# Designing a minibinder against phage tail protein X

The target was phage tail protein X from Bacillota, in a sequence that may represent a single domain of the protein.

Target sequence: MNNYDDYYDYETINGDTWDTISLDFYDDEGYSTEIMNENPKYIKVIIFDTGVKLKIPVIEEESKSTLPPWKRNDE

Starting design: SPNLPMSSEEVARRAEAIRQYVLKEHPHLRGKIGAFLGWLYNQVTEGKITAIEALEIVEVLRKLAKIKGVEEELREPLDALQKEIEKNL

Predicted starting complex, target first:
């Protein structure tokens, strides 16, 4: 059962966390819970090892910032 | 049955209260500690988690709180959350 229309297939690298993956895909650390919901097998992971395969939901966000990460101001 | 998901308004309320505190006082932790609390809240309100599984998430939260230097700050509310979950064993 798919909760979203589309997903990225992502394989982790050593040192990834839910929030760094969220930042990489959505330019926002705040979508960690959405990723967790689609990957409940790994819910207890704090820091990923290399090679964990995750489904990253495609989330449409029309008001999202488009600035490069190093130029974005977060509150 | 020991495998039935728990349903507890008080567990959900406590998880959300901690999450709101974290969002306000430590916004940089919203995608870390905040995310685990949000996930727990959703599982409890949707009836998708057992008490044993919820206790495992509390232990993840304690470990993460220690790594991020907020262990003592969150100790009391996490203890209260744990005790409330334990009522559902």
């Amino acid at each position: 059962m798919n909760n979203y229309d589309d997903y990225y297939d992502y394989e982790t690298i050593n040192g990834d966390t839910w929030d760094t993956i969220s930042l990489d895909f959505y330019d926002d650390e705040g979508y960690s819970t959405e990723i967790m919901n689609e990957n409940p097998k790994y819910i207890k992971v704090i820091i990923f090892d290399t090679g964990v395969k995750l489904k990253i939901p495609v989330i449409e966000e029309e008001s999202k910032s488009t600035l490069p990460p190093w130029k974005r101001n977060d509150e | 049955s020991p495998n039935l998901p728990m349903s507890s308004e008080e567990v959900a309320r406590r998880a959300e209260a901690i999450r709101q505190y974290v969002l306000k006082e430590h916004p940089h932790l919203r995608g870390k500690i905040g995310a685990f609390l949000g996930w727990l809240y959703n599982q409890v309100t949707e009836g998708k988690i057992t008490a044993i599984e919820a206790l495992e998430i509390v232990e993840v939260l304690r470990k993460l709180a220690k790594i991020k230097g907020v262990e003592e700050e969150l100790r009391e509310p996490l203890d209260a959350l744990q005790k409330e979950i334990e009522k559902n064993l």

The starting design, an 89-residue minibinder, met the target with its second and third helices. On helix 2, Arg30 and Lys32 formed salt bridges with acidic target residues, Gly31 and Ala35 made backbone hydrogen bonds, and Phe36 and Trp39 lay against a surface that included the target's Met36 and Ile43. Helix 3 reached the target loop running from Ile43 to Ile46.

All structures and binding effects described here came from calculation, not experiment. Each step mutated the best design so far, called the current lead, and was judged against it.

## Step 1: Trp39 to Phe

The binder's Trp39 rested against the target's Met36, Asn37 and Ile43 and hydrogen-bonded to Asn37. Replacing it with Phe was predicted to weaken binding, and the starting design remained the lead. The variant could not be placed on the target with confidence. Phenylalanine is smaller and lacks the indole NH, so it probably gave up both surface coverage and the hydrogen bond.

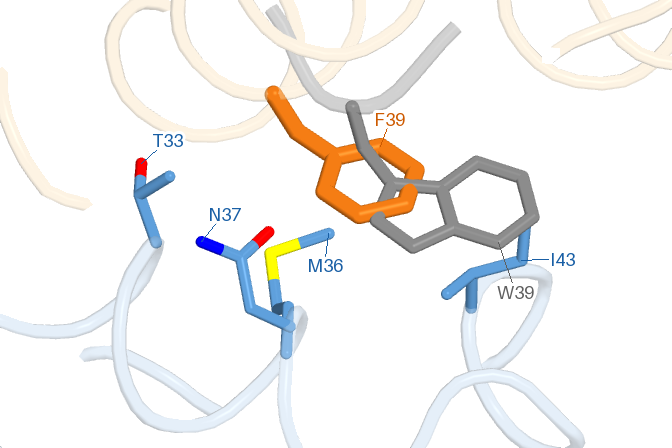
Trp39 to Phe near the target's Thr33, Met36, Asn37 and Ile43, with the old side chain gray, the new one orange and target residues blue. The close-ups each come from a single predicted structure, whose polar contacts are dashed; the text follows the consensus of the predictions, so the two can differ.

## Step 2: Lys32 to His and Ile57 to Val

In the binder, Lys32 formed a salt bridge with the target's Asp19, and Ile57 touched its Ile43. The calculation strongly favored the double mutant, which became the current lead.

His32 lay against the target's Thr17, Asp19 and Ile46 and hydrogen-bonded to the Ile46 backbone, while Val57 made no lasting contact. The binder's Arg30 gained packing against Glu29, and its Glu56 lost a salt bridge to the target's Lys44. The histidine's broader contacts may have helped, but the two mutations were not tested separately.

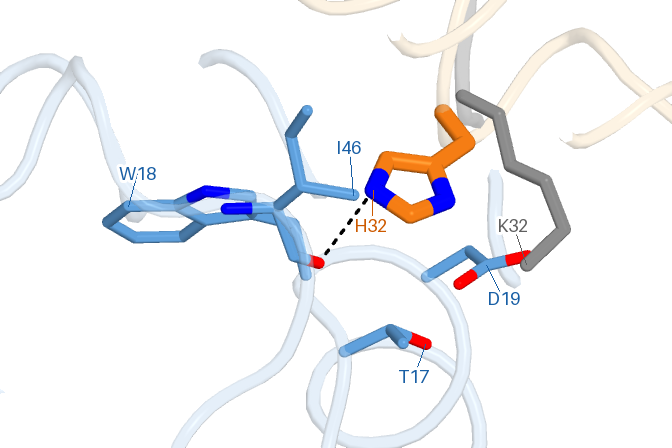
Lys32 to His, shown with the target's Thr17, Trp18, Asp19 and Ile46.

## Step 3: Arg30 to Lys

The binder's Arg30 paired with the target's Asp28 and Glu29 and also lay along Glu29. Lysine in its place was far inferior by the score and was discarded. No reliable complex emerged, although the positive charge had been preserved. Arginine's broad guanidinium group can probably span neighboring carboxylates in a way that lysine's single amino group cannot.

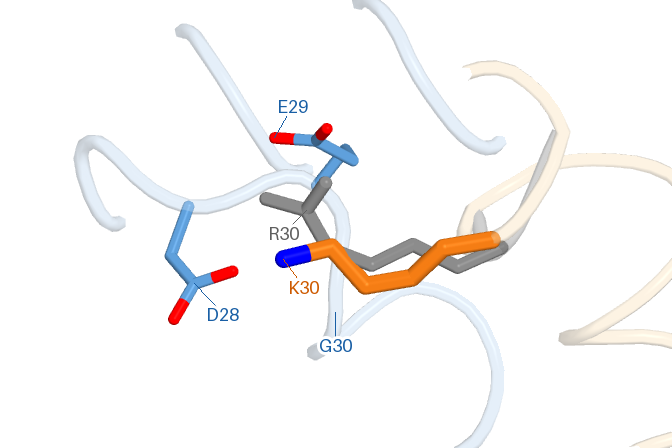
Arg30 to Lys beside the target's Asp28, Glu29 and Gly30.

## Step 4: Gly38 to Glu

Gly38, on the binder's helix 2, only grazed the target's Thr33. Mutation to Glu was predicted to strengthen binding greatly, and the variant took over as the current lead.

Glu38 packed against Thr33 and hydrogen-bonded to it, although the binder's His32 lost its packing against Ile46. A carboxylate is a good acceptor for a threonine hydroxyl, and this new partnership probably contributed. Replacing a flexible glycine may also have steadied the helix.

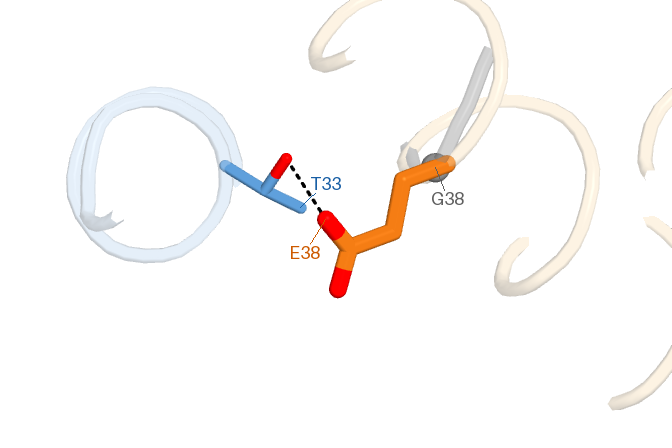
Gly38 to Glu next to the target's Thr33.

## Step 5: Pro27 to Phe

Pro27 lay in the binder loop before helix 2 and had no persistent contact with the target. The calculation strongly disfavored Phe here, so the lead was unchanged. The variant's position on the target was uncertain, which lost contacts do not explain. Proline restricts the backbone and may have helped to set up the start of helix 2.

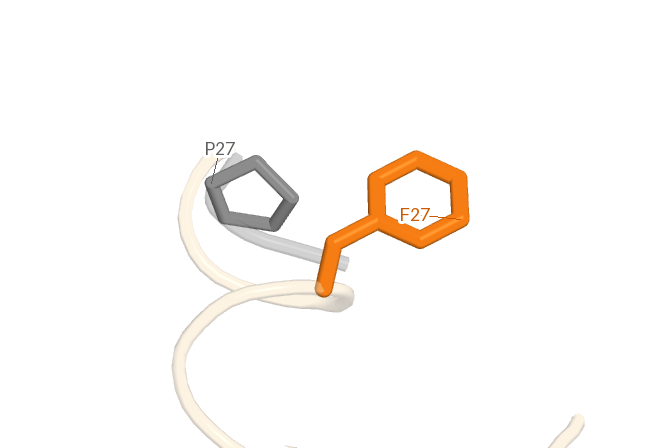
Pro27 to Phe, overlaid on the earlier design's pose, with no target residue near enough to draw.

## Step 6: Gly31 to His and Glu38 to Ser

The binder's Gly31 made a backbone hydrogen bond to the target's Ser32, and Glu38 engaged Thr33. Together, these mutations were predicted to weaken binding severely and were dropped. No convincing binding mode was found. A histidine ring may not fit where the backbone approaches the target so closely, and serine may be too short to replace Glu38; either could have been responsible.

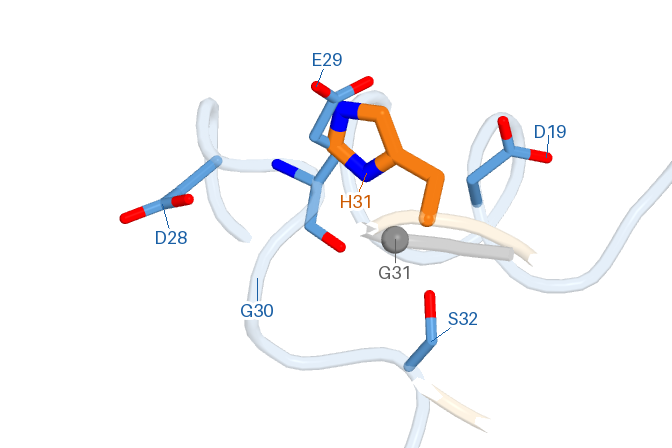
Gly31 to His, overlaid on the earlier design's pose, with the target's Asp19, Asp28, Glu29, Gly30 and Ser32.

## Step 7: Val11 to Ala

Val11, in the binder's helix 1, made no regular contact with the target. The Ala variant was superior by the score and became the current lead.

Ala11 did not engage the target either, but the binder's His32 regained its packing against Ile46. Alanine suits helices better than valine does, so an indirect effect through the fold is plausible, though the contacts do not establish a cause.

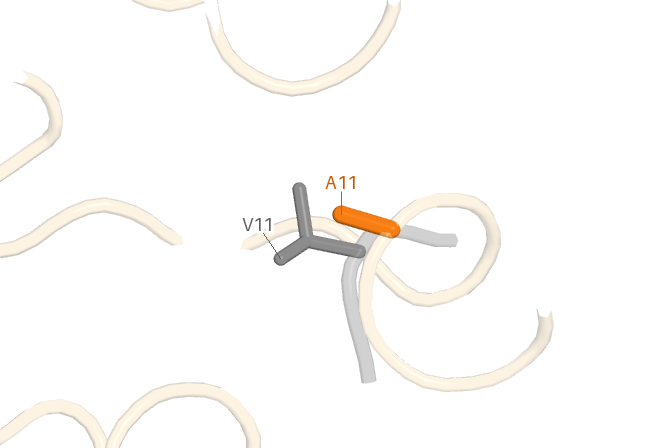
Val11 to Ala, with no target residue close enough to be shown.

## Step 8: Leu64 to Met and Ile67 to Gln

Leu64 and Ile67, on the binder's helix 3, both leaned on the target's Ile46. This pair of mutations was strongly disfavored by the calculation and was not kept. The complex could not be modelled confidently. A more flexible methionine and a polar glutamine may have made a poorer cover for the nonpolar Ile46, but their separate effects are unknown.

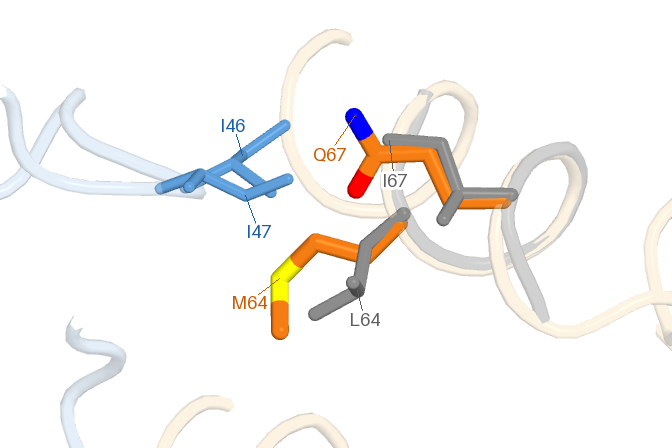
Leu64 to Met and Ile67 to Gln, overlaid on the earlier design's pose, near the target's Ile46 and Ile47.

## Step 9: Gly31 to Asn and Leu64 to Phe

These mutations altered the binder's glycine bonded to the target's Ser32 and its leucine resting on Ile46. Predicted binding fell sharply, and the current lead stood. The variant had no well-defined position on the target. Both replacements added bulk, so crowding at either site was a possible cause.

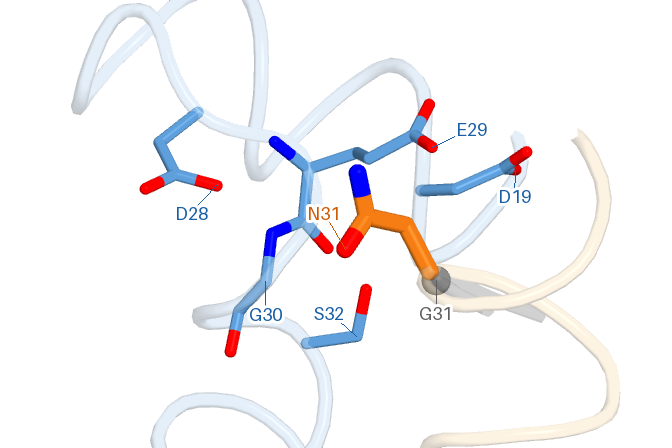
Gly31 to Asn, overlaid on the earlier design's pose, among the target's Asp19, Asp28, Glu29, Gly30 and Ser32.

## Step 10: Leu64 to Phe and Ile67 to Tyr

Here both aliphatic binder residues touching the target's Ile46 became aromatic. By the score, the result was far inferior, and it was set aside. Once again the modelled arrangement was unreliable. Large, rigid rings may have fitted poorly around Ile46 or disturbed the binder's own helix packing.

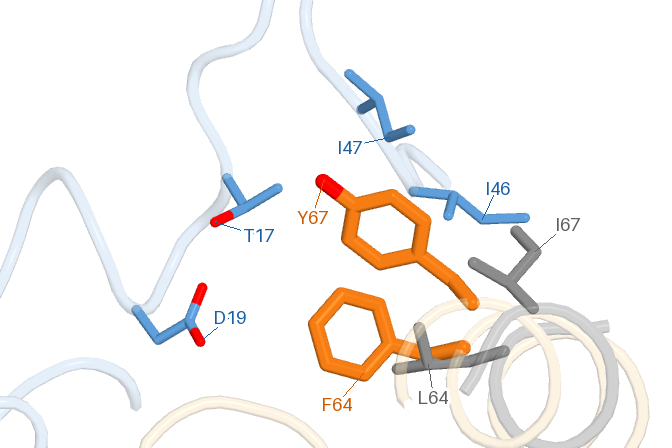
Leu64 to Phe and Ile67 to Tyr, with the target's Thr17, Asp19, Ile46 and Ile47.

## Step 11: Leu23 to Arg and His32 to Thr

The binder's Leu23, in helix 1, had no stable target contact, whereas His32 touched Thr17, Asp19 and Ile46 and bonded to the Ile46 backbone. The calculation scarcely distinguished the variant from the current lead, which was retained.

Arg23 stayed clear of the target, and Thr32 touched only Asp19. Meanwhile, the binder's Glu56 recovered its salt bridge with Lys44. The histidine's extra contacts thus appeared dispensable, or else their loss was offset elsewhere.

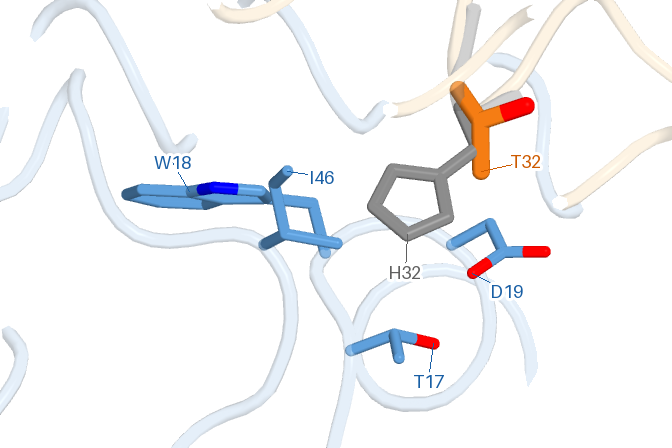
His32 to Thr, shown with the target's Thr17, Trp18, Asp19 and Ile46.

## Step 12: Phe36 to Trp

The binder's Phe36 sat in a hydrophobic patch formed by the target's Trp18, Met36 and Ile43. Enlarging it to Trp was predicted to weaken binding, and the mutation was not carried forward.

Trp36 kept those partners, reached Ile46 and hydrogen-bonded to the Ile43 backbone, and the Glu56 salt bridge to Lys44 returned. However, the binder's His32 lost its contacts with Thr17 and Ile46, including the hydrogen bond. The larger ring probably disturbed the surrounding fit, showing how a residue can gain contacts without improving the design.

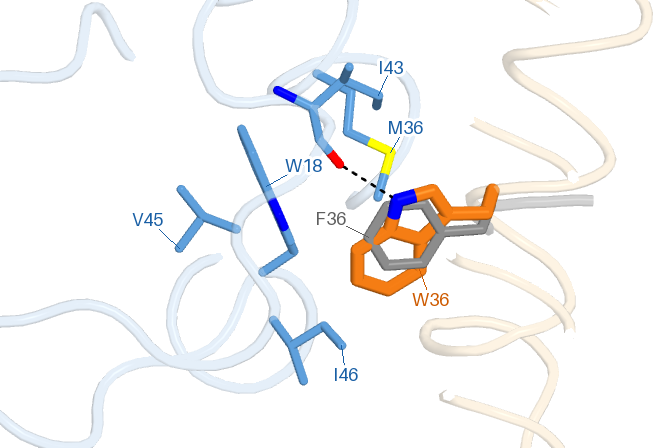
Phe36 to Trp among the target's Trp18, Met36, Ile43, Val45 and Ile46.

## Step 13: Glu38 to Lys and Ile67 to Lys

The binder's Glu38 hydrogen-bonded to the target's Thr33, and Ile67 touched Ile46. The calculation strongly disfavored the two lysines, leaving the lead in place. No trustworthy complex was obtained. Lysine cannot accept a hydrogen bond as glutamate does, and its charge is ill suited to Ile46, so either mutation could have done the damage.

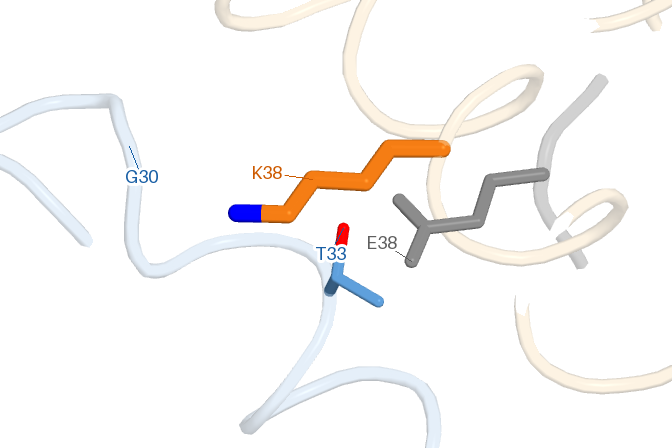
Glu38 to Lys near the target's Gly30 and Thr33.

## Step 14: Phe36 to Leu and Glu56 to Arg

In the current lead, Phe36 contacted the target's Trp18, Met36 and Ile43, and Glu56 lay against Lys44. This variant proved far inferior by the score and was abandoned. Its binding mode remained unresolved. Leucine may have underfilled the hydrophobic patch, while arginine would have brought a positive charge close to Lys44; the step could not separate these effects.

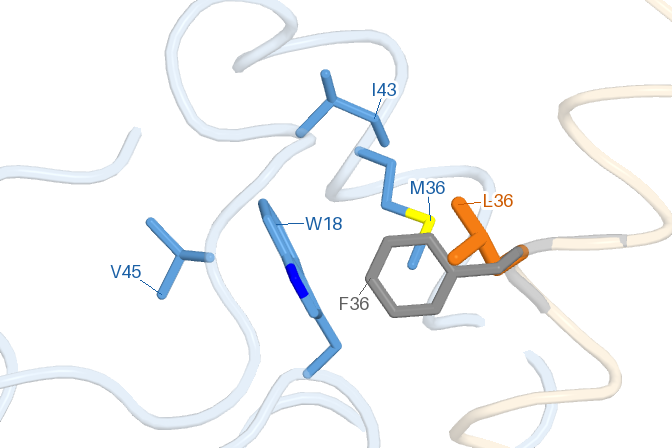
Phe36 to Leu, overlaid on the earlier design's pose, with the target's Trp18, Met36, Ile43 and Val45.

## Step 15: Gly31 to Ile and Leu64 to Val

The binder's Gly31 bonded through its backbone to the target's Ser32, and Leu64 touched Ile46. A large loss of binding was predicted for the pair, and the lead stayed as it was. The variant could not be docked with confidence. As with His and Asn, there may have been no room for Ile at position 31, although each of these replacements came with a second mutation. The shorter valine might also have fallen short of Ile46.

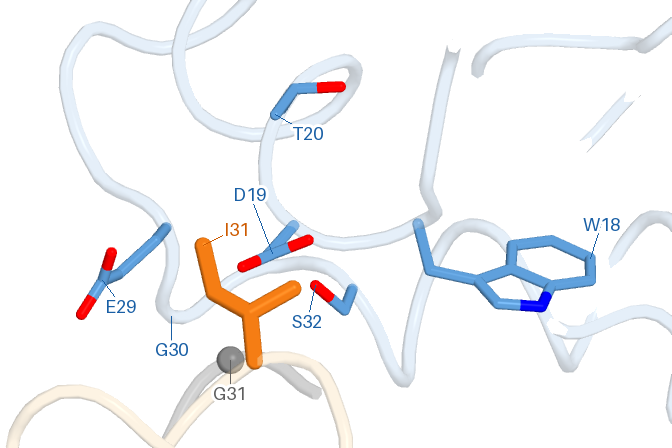
Gly31 to Ile, overlaid on the earlier design's pose, near the target's Trp18, Asp19, Thr20, Glu29, Gly30 and Ser32.

## Step 16: His32 to Ser and Ala35 to Gly

The binder's His32 contacted the target's Thr17, Asp19 and Ile46, while Ala35 touched Met36 and made a backbone hydrogen bond to Thr33. The calculation favored the two smaller residues, and this variant became the current lead.

The binder's new Ser32 touched only Asp19, and Gly35 kept only the backbone hydrogen bond. Its Trp39 gained packing against the target's Asn37, while Leu64 lost contact with Ile46. Trimming the side chains may have let helix 2 settle more comfortably, but the contacts explain little of the gain, and neither mutation can be credited alone.

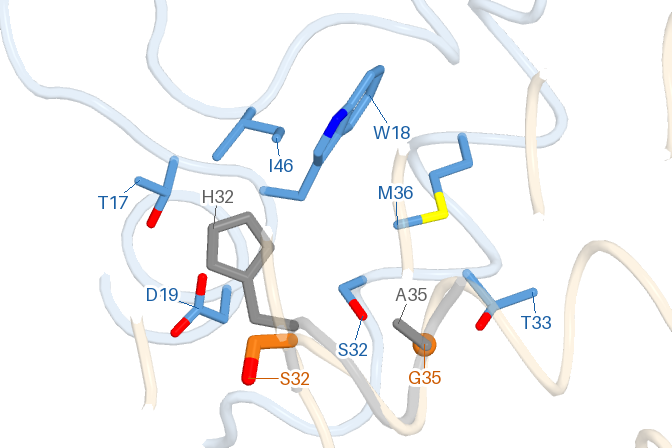
His32 to Ser and Ala35 to Gly, with the target's Thr17, Trp18, Asp19, Ser32, Thr33, Met36 and Ile46.

## Step 17: Phe36 to Glu

The binder's Phe36 still rested on the target's Trp18, Met36 and Ile43. Glutamate here was predicted to weaken binding drastically and was rejected. No dependable placement was found. Burying a carboxylate against nonpolar residues is costly, and together with the Trp and Leu variants this suggested a site that prefers a hydrophobic group of phenylalanine's size.

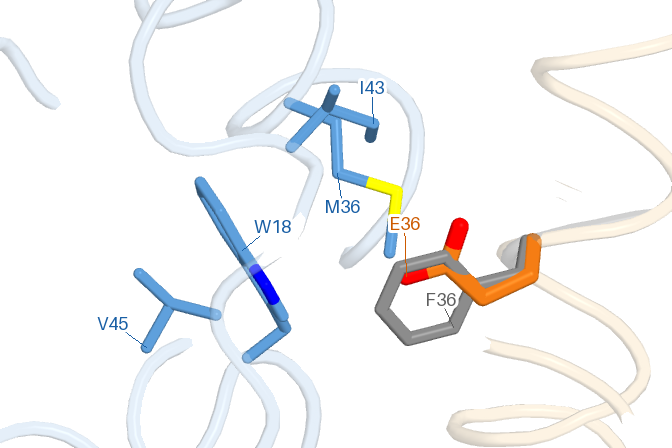
Phe36 to Glu, overlaid on the earlier design's pose, with the target's Trp18, Met36, Ile43 and Val45.

## Step 18: Glu38 to Asp

The binder's Glu38 packed against and hydrogen-bonded to the target's Thr33, but also lay near the like-charged Glu34. With Asp, predicted binding was essentially unchanged, so the current lead kept its Glu.

Asp38 preserved both interactions with Thr33 without the close approach to Glu34. Either acidic side chain apparently served, and easing the possible repulsion brought no clear benefit.

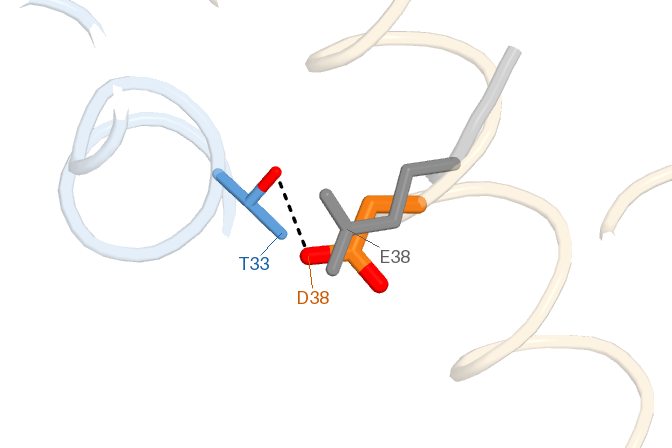
Glu38 to Asp next to the target's Thr33.

## What the target wants from a binder

The best design was the lead from step 16. It differed from the start by Val11 to Ala, Lys32 to Ser, Ala35 to Gly, Gly38 to Glu and Ile57 to Val. It was far superior to the starting design by the score, and its interface was predicted with confidence.

Final design: SPNLPMSSEEAARRAEAIRQYVLKEHPHLRGSIGGFLEWLYNQVTEGKITAIEALEVVEVLRKLAKIKGVEEELREPLDALQKEIEKNL

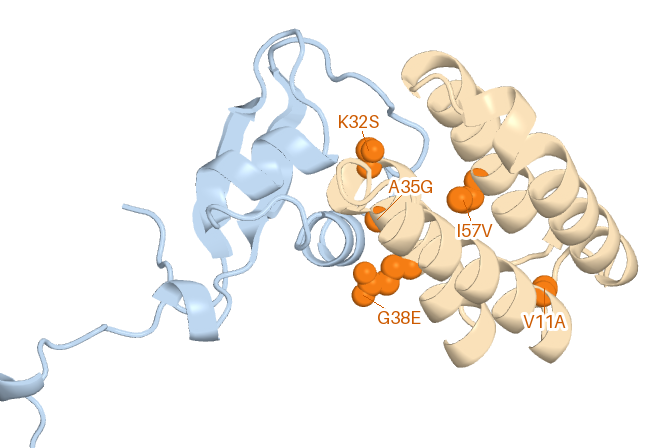
The final complex, with the target pale blue, the binder pale orange and side chains that differ from the start shown as orange spheres.

The predictions favored an interface carried by the binder's helix 2. They preferred Phe36 on the target's Trp18, Met36 and Ile43, with Trp39 beside it covering Met36 and Ile43 and hydrogen-bonding to Asn37. They also favored Arg30 against the target's Asp28 and Glu29, and an acidic residue at binder position 38 to engage Thr33. The best design had glycines at 31 and 35, bonding through the backbone to the target's Ser32 and Thr33, while binder position 32 accommodated several polar residues beside Asp19. On helix 3, Glu56, Val60 and Lys63 covered the target's Lys44 and Ile46, although none was tested alone.

The calculations argued against Lys at binder position 30, a larger or charged residue at 36, Phe at 39, and Phe in place of the loop's Pro27. Less certainly, because the mutations came in pairs, they favored keeping position 31 free of a side chain, avoiding Leu at 36, and leaving the aliphatic Leu64 and Ile67 in place near the target's Ile46.